# Editing a nanobody against the cold shock-like protein CspD

The target is CspD from Gammaproteobacteria: MHSGSVKWFNNAKGYGFIVCEEFNEDLFIHYSAIKVEGYKTLKAGQAVTFQVEPGKRGLHAIDITPVTTSQSDSPQQEEKGEVAQQKQTA

The starting binder is a nanobody (VHH): QVQLVESGGGLVQAGGSLTLSCVASGRTSSISTMGWFRQAPGKEREFVAAIIFELDHTNYADSVKGRFTISRDDAKNTVYLQMNSLKPEETAVYYCAAKSGWGTYDRAEAYEYWGQGTQVTVSS

The site lies across the target's strands, which present the aromatic residues W8, Y15, F17 and F28 along with K7 and H60. The surrounding loops supply K13, an acidic stretch (N24, E25, D26) and a basic one (G55, K56, R57, G58). Numbering is sequential along each chain and follows no antibody scheme.

All structures and outcomes here are computed, so statements about binding describe the predicted quality of an interface, with no experiment behind them. Each mutant is made from and compared with the parent sequence, meaning the best design so far.

## 1. L55Y

Binder L55, in CDR2, becomes tyrosine. The starting design cannot be placed reliably on the target, so the leucine has no contacts we can name. Predicted binding is weaker. The mutant has no dependable placement either, which leaves no structural explanation, and the edit is dropped.

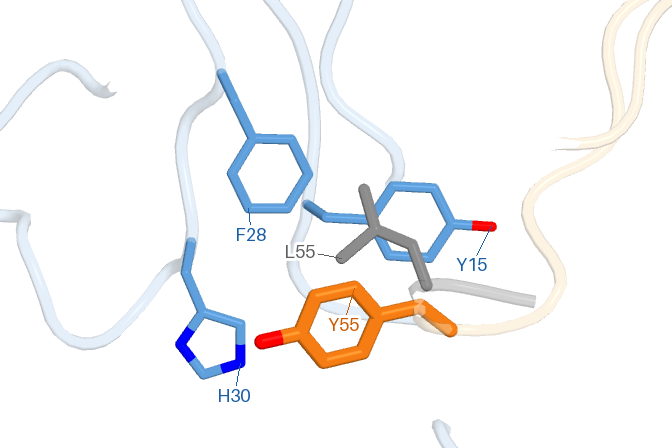
L55Y near target Y15, F28 and H30, with the old binder laid onto the new pose, the old side chain gray, the new one orange and target residues blue. Throughout, dashed lines are the polar contacts of just the one model drawn; some don't hold up in repeat predictions, and the text doesn't count them.

## 2. L55F

The same leucine, still without assignable contacts, becomes phenylalanine. This mutant comes out behind in the prediction, and its position on the target remains uncertain. Since the ring loses with or without a hydroxyl, its bulk or shape may be the difficulty.

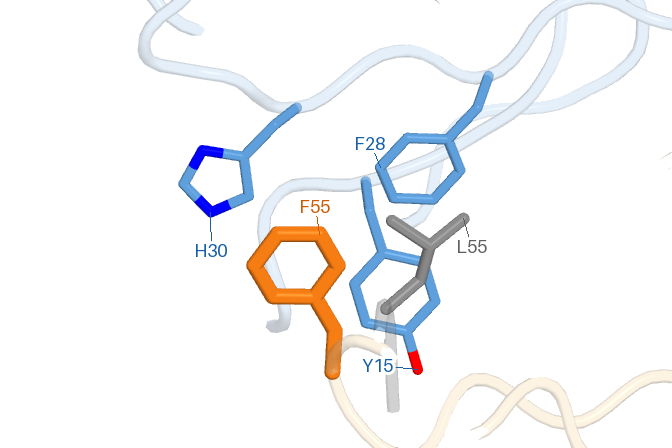
L55F near target Y15, F28 and H30, with the old binder laid onto the new pose.

## 3. G103L

In CDR3, binder G103, whose partners are also unknown, gains a leucine side chain. The mutant is expected to be a weaker binder. No trustworthy complex emerges to show why, and the starting design remains the parent sequence.

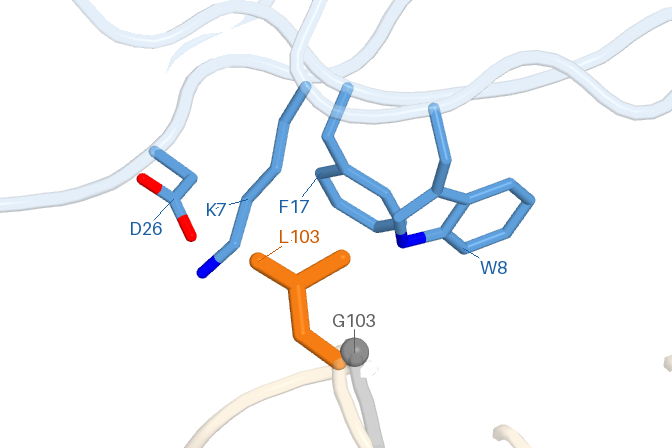
G103L near target K7, W8, F17 and D26, with the old binder laid onto the new pose.

## 4. G101H

Another CDR3 glycine without defined contacts, G101, becomes histidine. Predicted binding is stronger, and the edit is carried forward.

The nanobody now has a well-defined position. H101 hydrogen-bonds to target E25 and rests against target E25, R57 and G58, spanning the acidic and basic loops. A ring that can both pack and hydrogen-bond suits this polar spot, and replacing glycine may also steady CDR3.

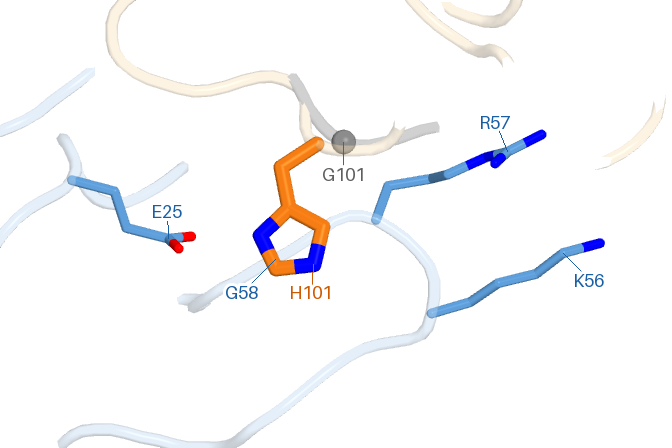
G101H with target E25, K56, R57 and G58.

## 5. D106I

Isoleucine replaces binder D106, a CDR3 residue that forms a salt bridge with target K7 while lying near the like charge of target D26. The edit is expected to reduce affinity sharply. The model no longer settles on a complex, which suggests that pairing with K7 is worth more than relief from D26, or that a hydrophobic group fits poorly between these charges.

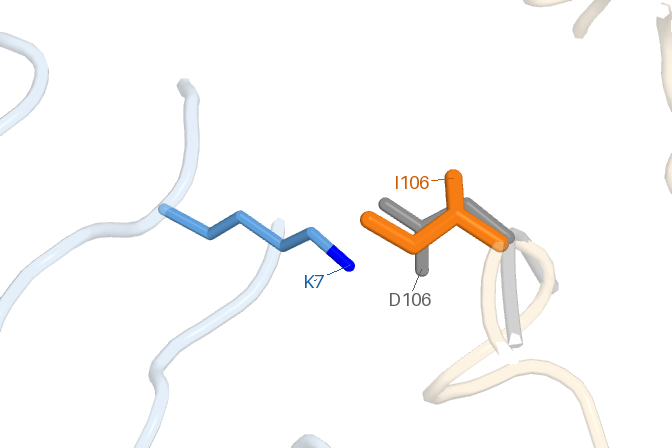
D106I beside target K7, with the mutant laid onto the earlier design's pose.

## 6. L55Y

Tyrosine replaces L55 in a parent sequence that now carries H101. Here the leucine lies against target Y15 and F28, and its backbone hydrogen-bonds to Y15. The mutant comes out far behind in the prediction and has no reliable placement. Leucine probably fits against these two rings in a way that a larger, flat side chain cannot.

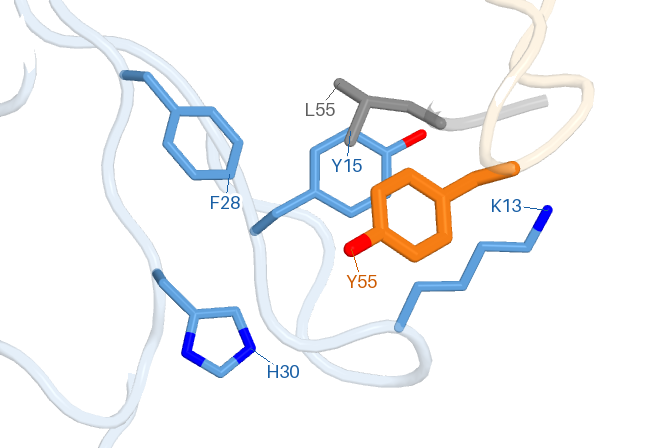
L55Y with target K13, Y15, F28 and H30.

## 7. T104S

Binder T104, in CDR3, loses a methyl group to become serine. The threonine's backbone hydrogen-bonds to target D26, and its hydroxyl to the backbone of D26. The mutant is expected to be a stronger binder and becomes the parent sequence.

Serine preserves these bonds, so the contacts do not explain the gain. Perhaps the smaller side chain sits more easily against the acidic loop.

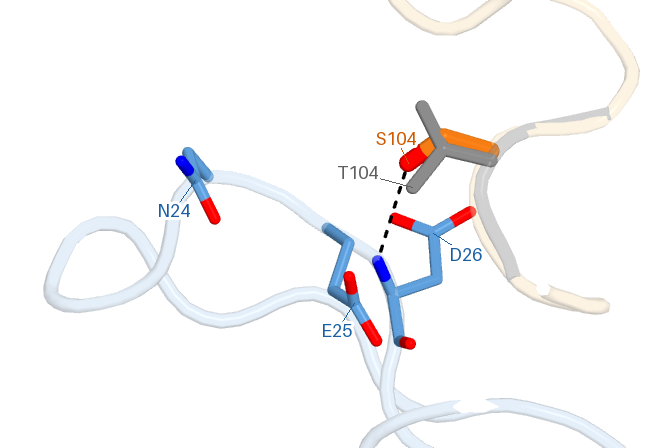
T104S near target N24, E25 and D26, with the old binder laid onto the new pose.

## 8. H57R

Binder H57, in CDR2, leans on target W8 and Y15 and is changed to arginine. By the model, this mutant is far less likely to bind. Its contacts cannot be read with confidence, but a long, charged side chain may be hard to accommodate on this aromatic patch.

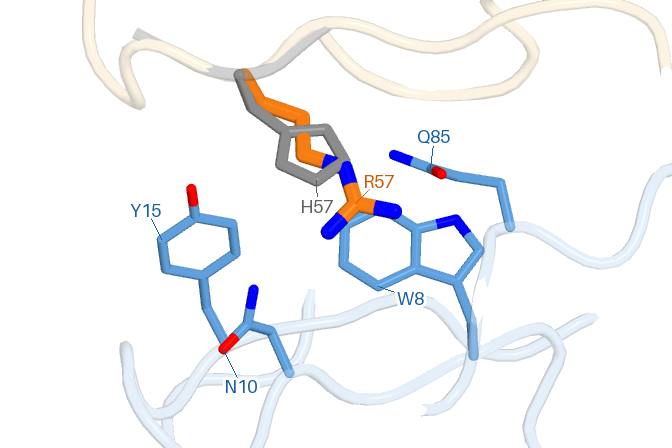
H57R near target W8, N10, Y15 and Q85, with the mutant laid onto the earlier design's pose.

## 9. G103R

Arginine replaces binder G103, which only grazes target F17 and D26. Predicted binding is much weaker, and the complex loses its definition. Although D26 offers an opposite charge nearby, there may be no room for a large side chain, or the loop may need a backbone shape that favors glycine.

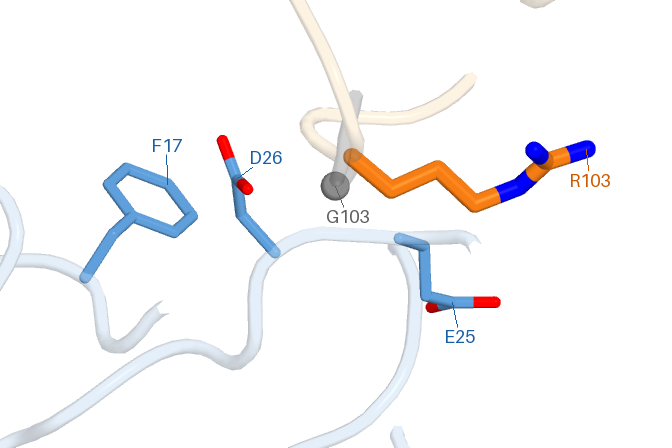
G103R with target F17, E25 and D26.

## 10. S104E+D106E

Two CDR3 residues become glutamate: S104, which hydrogen-bonds with target D26, and D106, which pairs with target K7. Together the edits are expected to reduce affinity greatly, and no clear binding arrangement survives.

E104 would remove the hydroxyl and bring negative charge to an acidic loop, while E106 keeps its charge but reaches farther. Either could be responsible, and this mutant does not separate them.

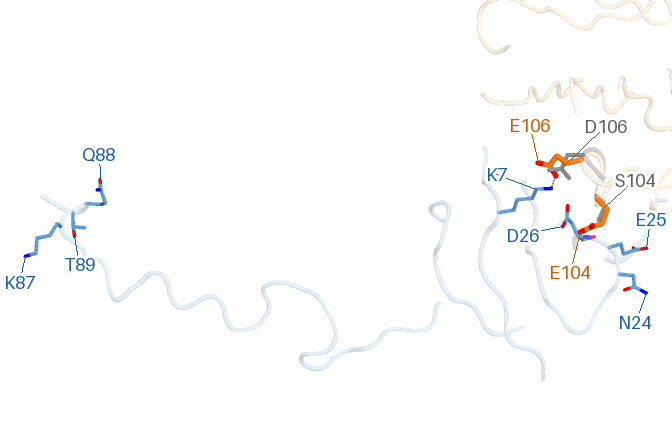
S104E+D106E with target residues including K7, N24, E25 and D26.

## 11. G103F

Binder G103, in light contact with target F17 and D26, becomes phenylalanine. The mutant falls far behind in the prediction and cannot be placed reliably. Leucine, arginine and phenylalanine have now all lost to glycine here, which points to limited space or backbone geometry more than to any one side-chain chemistry.

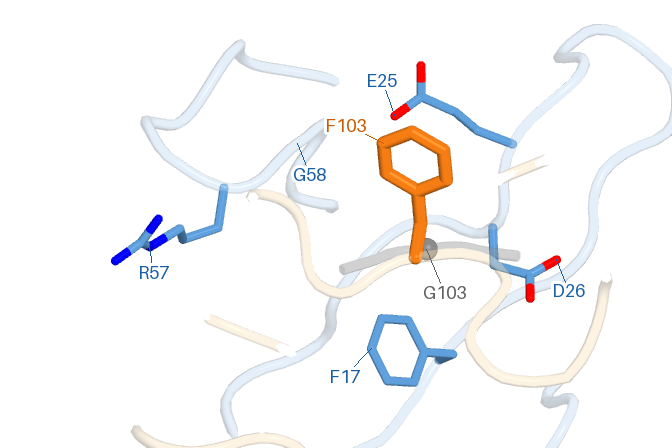
G103F with target F17, E25, D26, R57 and G58.

## 12. R107P

Proline replaces binder R107, a CDR3 residue with no consistent target contact. The mutant is expected to be a much weaker binder, and its orientation on the target becomes uncertain. Direct contacts cannot account for this. Proline restricts the backbone and removes an amide hydrogen, so it may distort the loop next to binder D106.

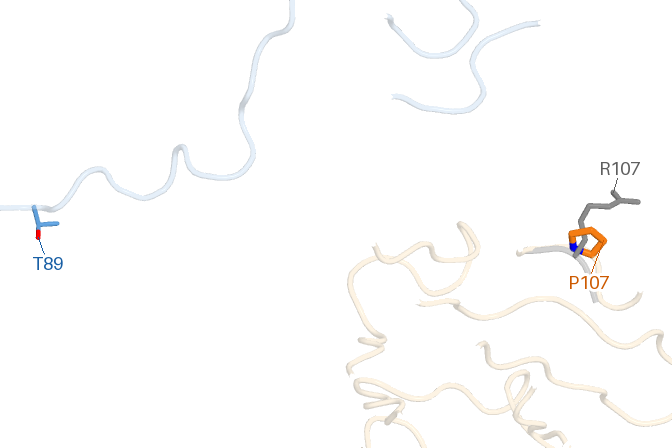
R107P with target T89.

## 13. S104I

Binder S104, hydrogen-bonded to target D26 through both backbone and side chain, becomes isoleucine. Predicted binding is far weaker, with no convincing complex. Isoleucine has no hydroxyl to offer the D26 backbone, and its branched bulk probably crowds a position where serine already does better than threonine.

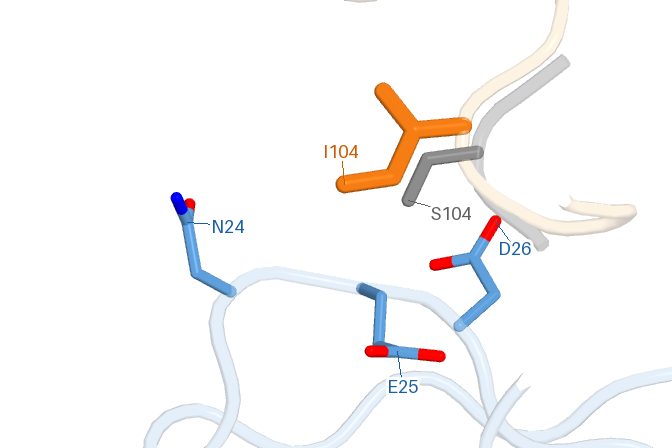
S104I with target N24, E25 and D26.

## 14. I31A+H57M

Binder I31, in CDR1, just brushes target R57 and becomes alanine, while binder H57, against target W8 and Y15, becomes methionine. The pair comes out ahead in the prediction, and both edits enter the parent sequence.

A31 makes no lasting contact, and M57 keeps the packing on W8 and Y15. In CDR1, the backbone hydrogen bond to target R57 shifts from binder S30 to S29. Flexible, nonpolar methionine may fit the rings better, or alanine may let CDR1 settle, but neither edit can be credited alone.

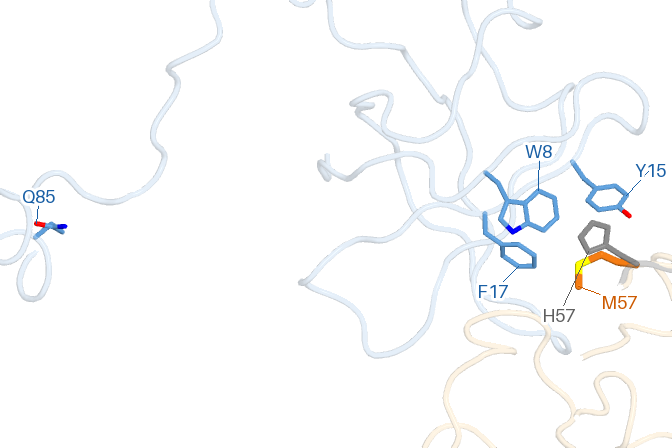
H57M with target W8, Y15, F17 and Q85.

## 15. W102F

Phenylalanine replaces binder W102, which sits in CDR3 against target F17, F28 and R57 and shares a backbone-to-backbone hydrogen bond with R57. The mutant is less likely to bind, by the model.

F102 keeps the same partners, but binder S100 loses its backbone hydrogen bond to target R57. The larger tryptophan ring probably covers this surface more fully and helps hold the neighboring backbone in place.

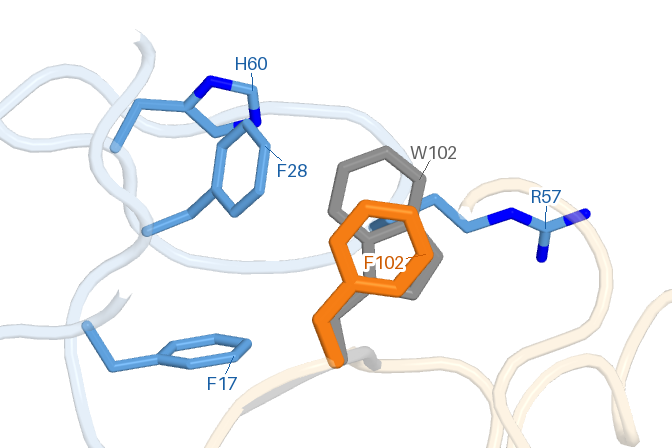
W102F with target F17, F28, R57 and H60.

## 16. S32D+H101G

Binder S32, which touches target R57 from CDR1, becomes aspartate. Binder H101, which hydrogen-bonds to target E25 and contacts E25, R57 and G58, returns to glycine. Predicted binding is much weaker.

D32 forms a salt bridge with target R57, but G101 makes only a glancing contact with that arginine, and the backbones of binder S29 and S100 lose their bonds to it. Removing the histidine plausibly loosens the whole region, though this pair alone cannot assign the loss.

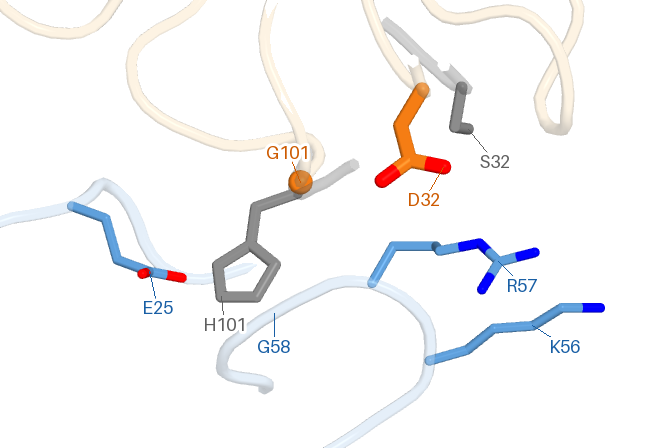
S32D+H101G with target E25, K56, R57 and G58.

## 17. S32D

Binder S32, lying against target R57, becomes aspartate with no accompanying change. The edit is expected to enhance affinity and is kept.

D32 retains the packing and adds a salt bridge to R57, the likely source of the gain. Because this mutant differs from the previous one only at position 101, that large loss can now be attributed to H101G.

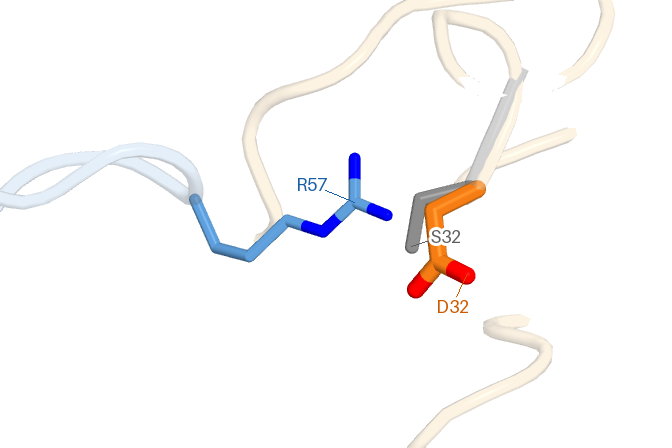
S32D with target R57.

## 18. S104R

Arginine replaces binder S104, which in the current parent sequence rests on target E25 and hydrogen-bonds to the backbone of target D26. The mutant is far less likely to bind, by the model, and has no settled position. Opposite charge is apparently not enough near this acidic loop. Every larger residue tried here fares worse than serine, consistent with a tight space suited to a small hydroxyl side chain.

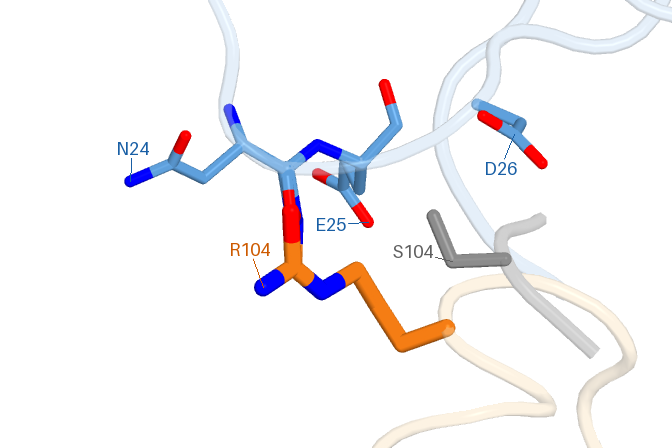
S104R with target N24, E25 and D26.

## 19. W102M

Binder W102, packed against target F17, F28 and R57 and bonded to the R57 backbone, becomes methionine. This mutant comes out behind in the prediction.

M102 retains those contacts, and binder I52 now reaches target F17. However, the backbone hydrogen bonds from binder D56 to target K13 and from binder S100 to target R57 disappear. As with phenylalanine, a smaller hydrophobic group seems to support the surrounding interface less well.

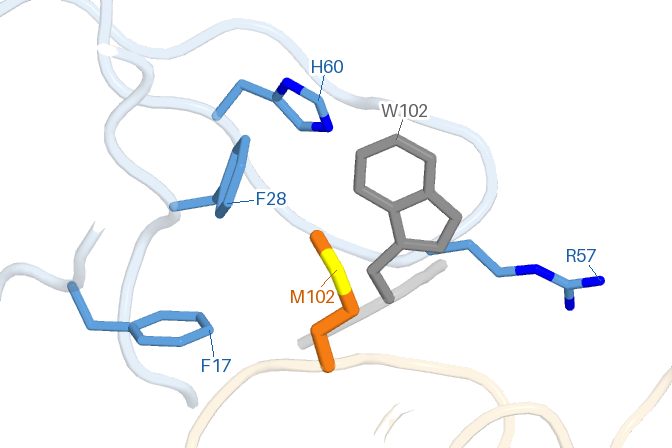
W102M with target F17, F28, R57 and H60.

## The resulting design and what CspD wants

The best design carries I31A+S32D+H57M+G101H+T104S. It has a confidently modelled interface and is expected to be a far stronger binder than the starting nanobody.

Its sequence is: QVQLVESGGGLVQAGGSLTLSCVASGRTSSADTMGWFRQAPGKEREFVAAIIFELDMTNYADSVKGRFTISRDDAKNTVYLQMNSLKPEETAVYYCAAKSHWGSYDRAEAYEYWGQGTQVTVSS

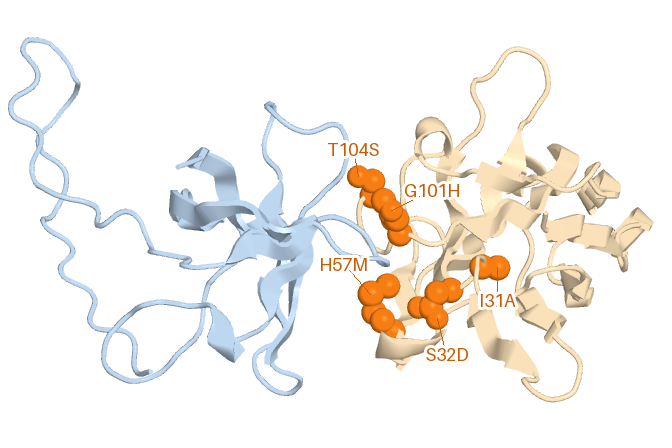
The whole final complex, with the target pale blue, the binder pale orange and the side chains that differ from the start as orange spheres.

On the target's aromatic face, the predictions favor uncharged side chains of a fitting shape. Tryptophan at binder position 102 covers target F17 and F28, and leucine at 55 meets target Y15 and F28. Methionine at 57 lies on target W8 and Y15, although its benefit appears only in combination with I31A. Binder Y105, never edited, packs against target W8 and F17 and hydrogen-bonds to W8.

Around that face, the predictions favor closely matched polar partners. Target R57 is the hub, with salt bridges to binder D32 and E54 and hydrogen bonds to the backbones of binder S29, S100 and W102. Histidine at 101 links that arginine's loop to target E25, serine at 104 bonds to the backbone of target D26, and aspartate at 106 pairs with target K7.

The changes to avoid in the binder, according to the model, are aromatic rings at 55, arginine at 57, glycine at 101, smaller residues at 102, bulk at 103 or 104, isoleucine at 106 and proline at 107. A ring near a ring, or a charge near its opposite, seems to improve predicted binding only when the side chain also fits the space and leaves the loop's hydrogen bonds intact.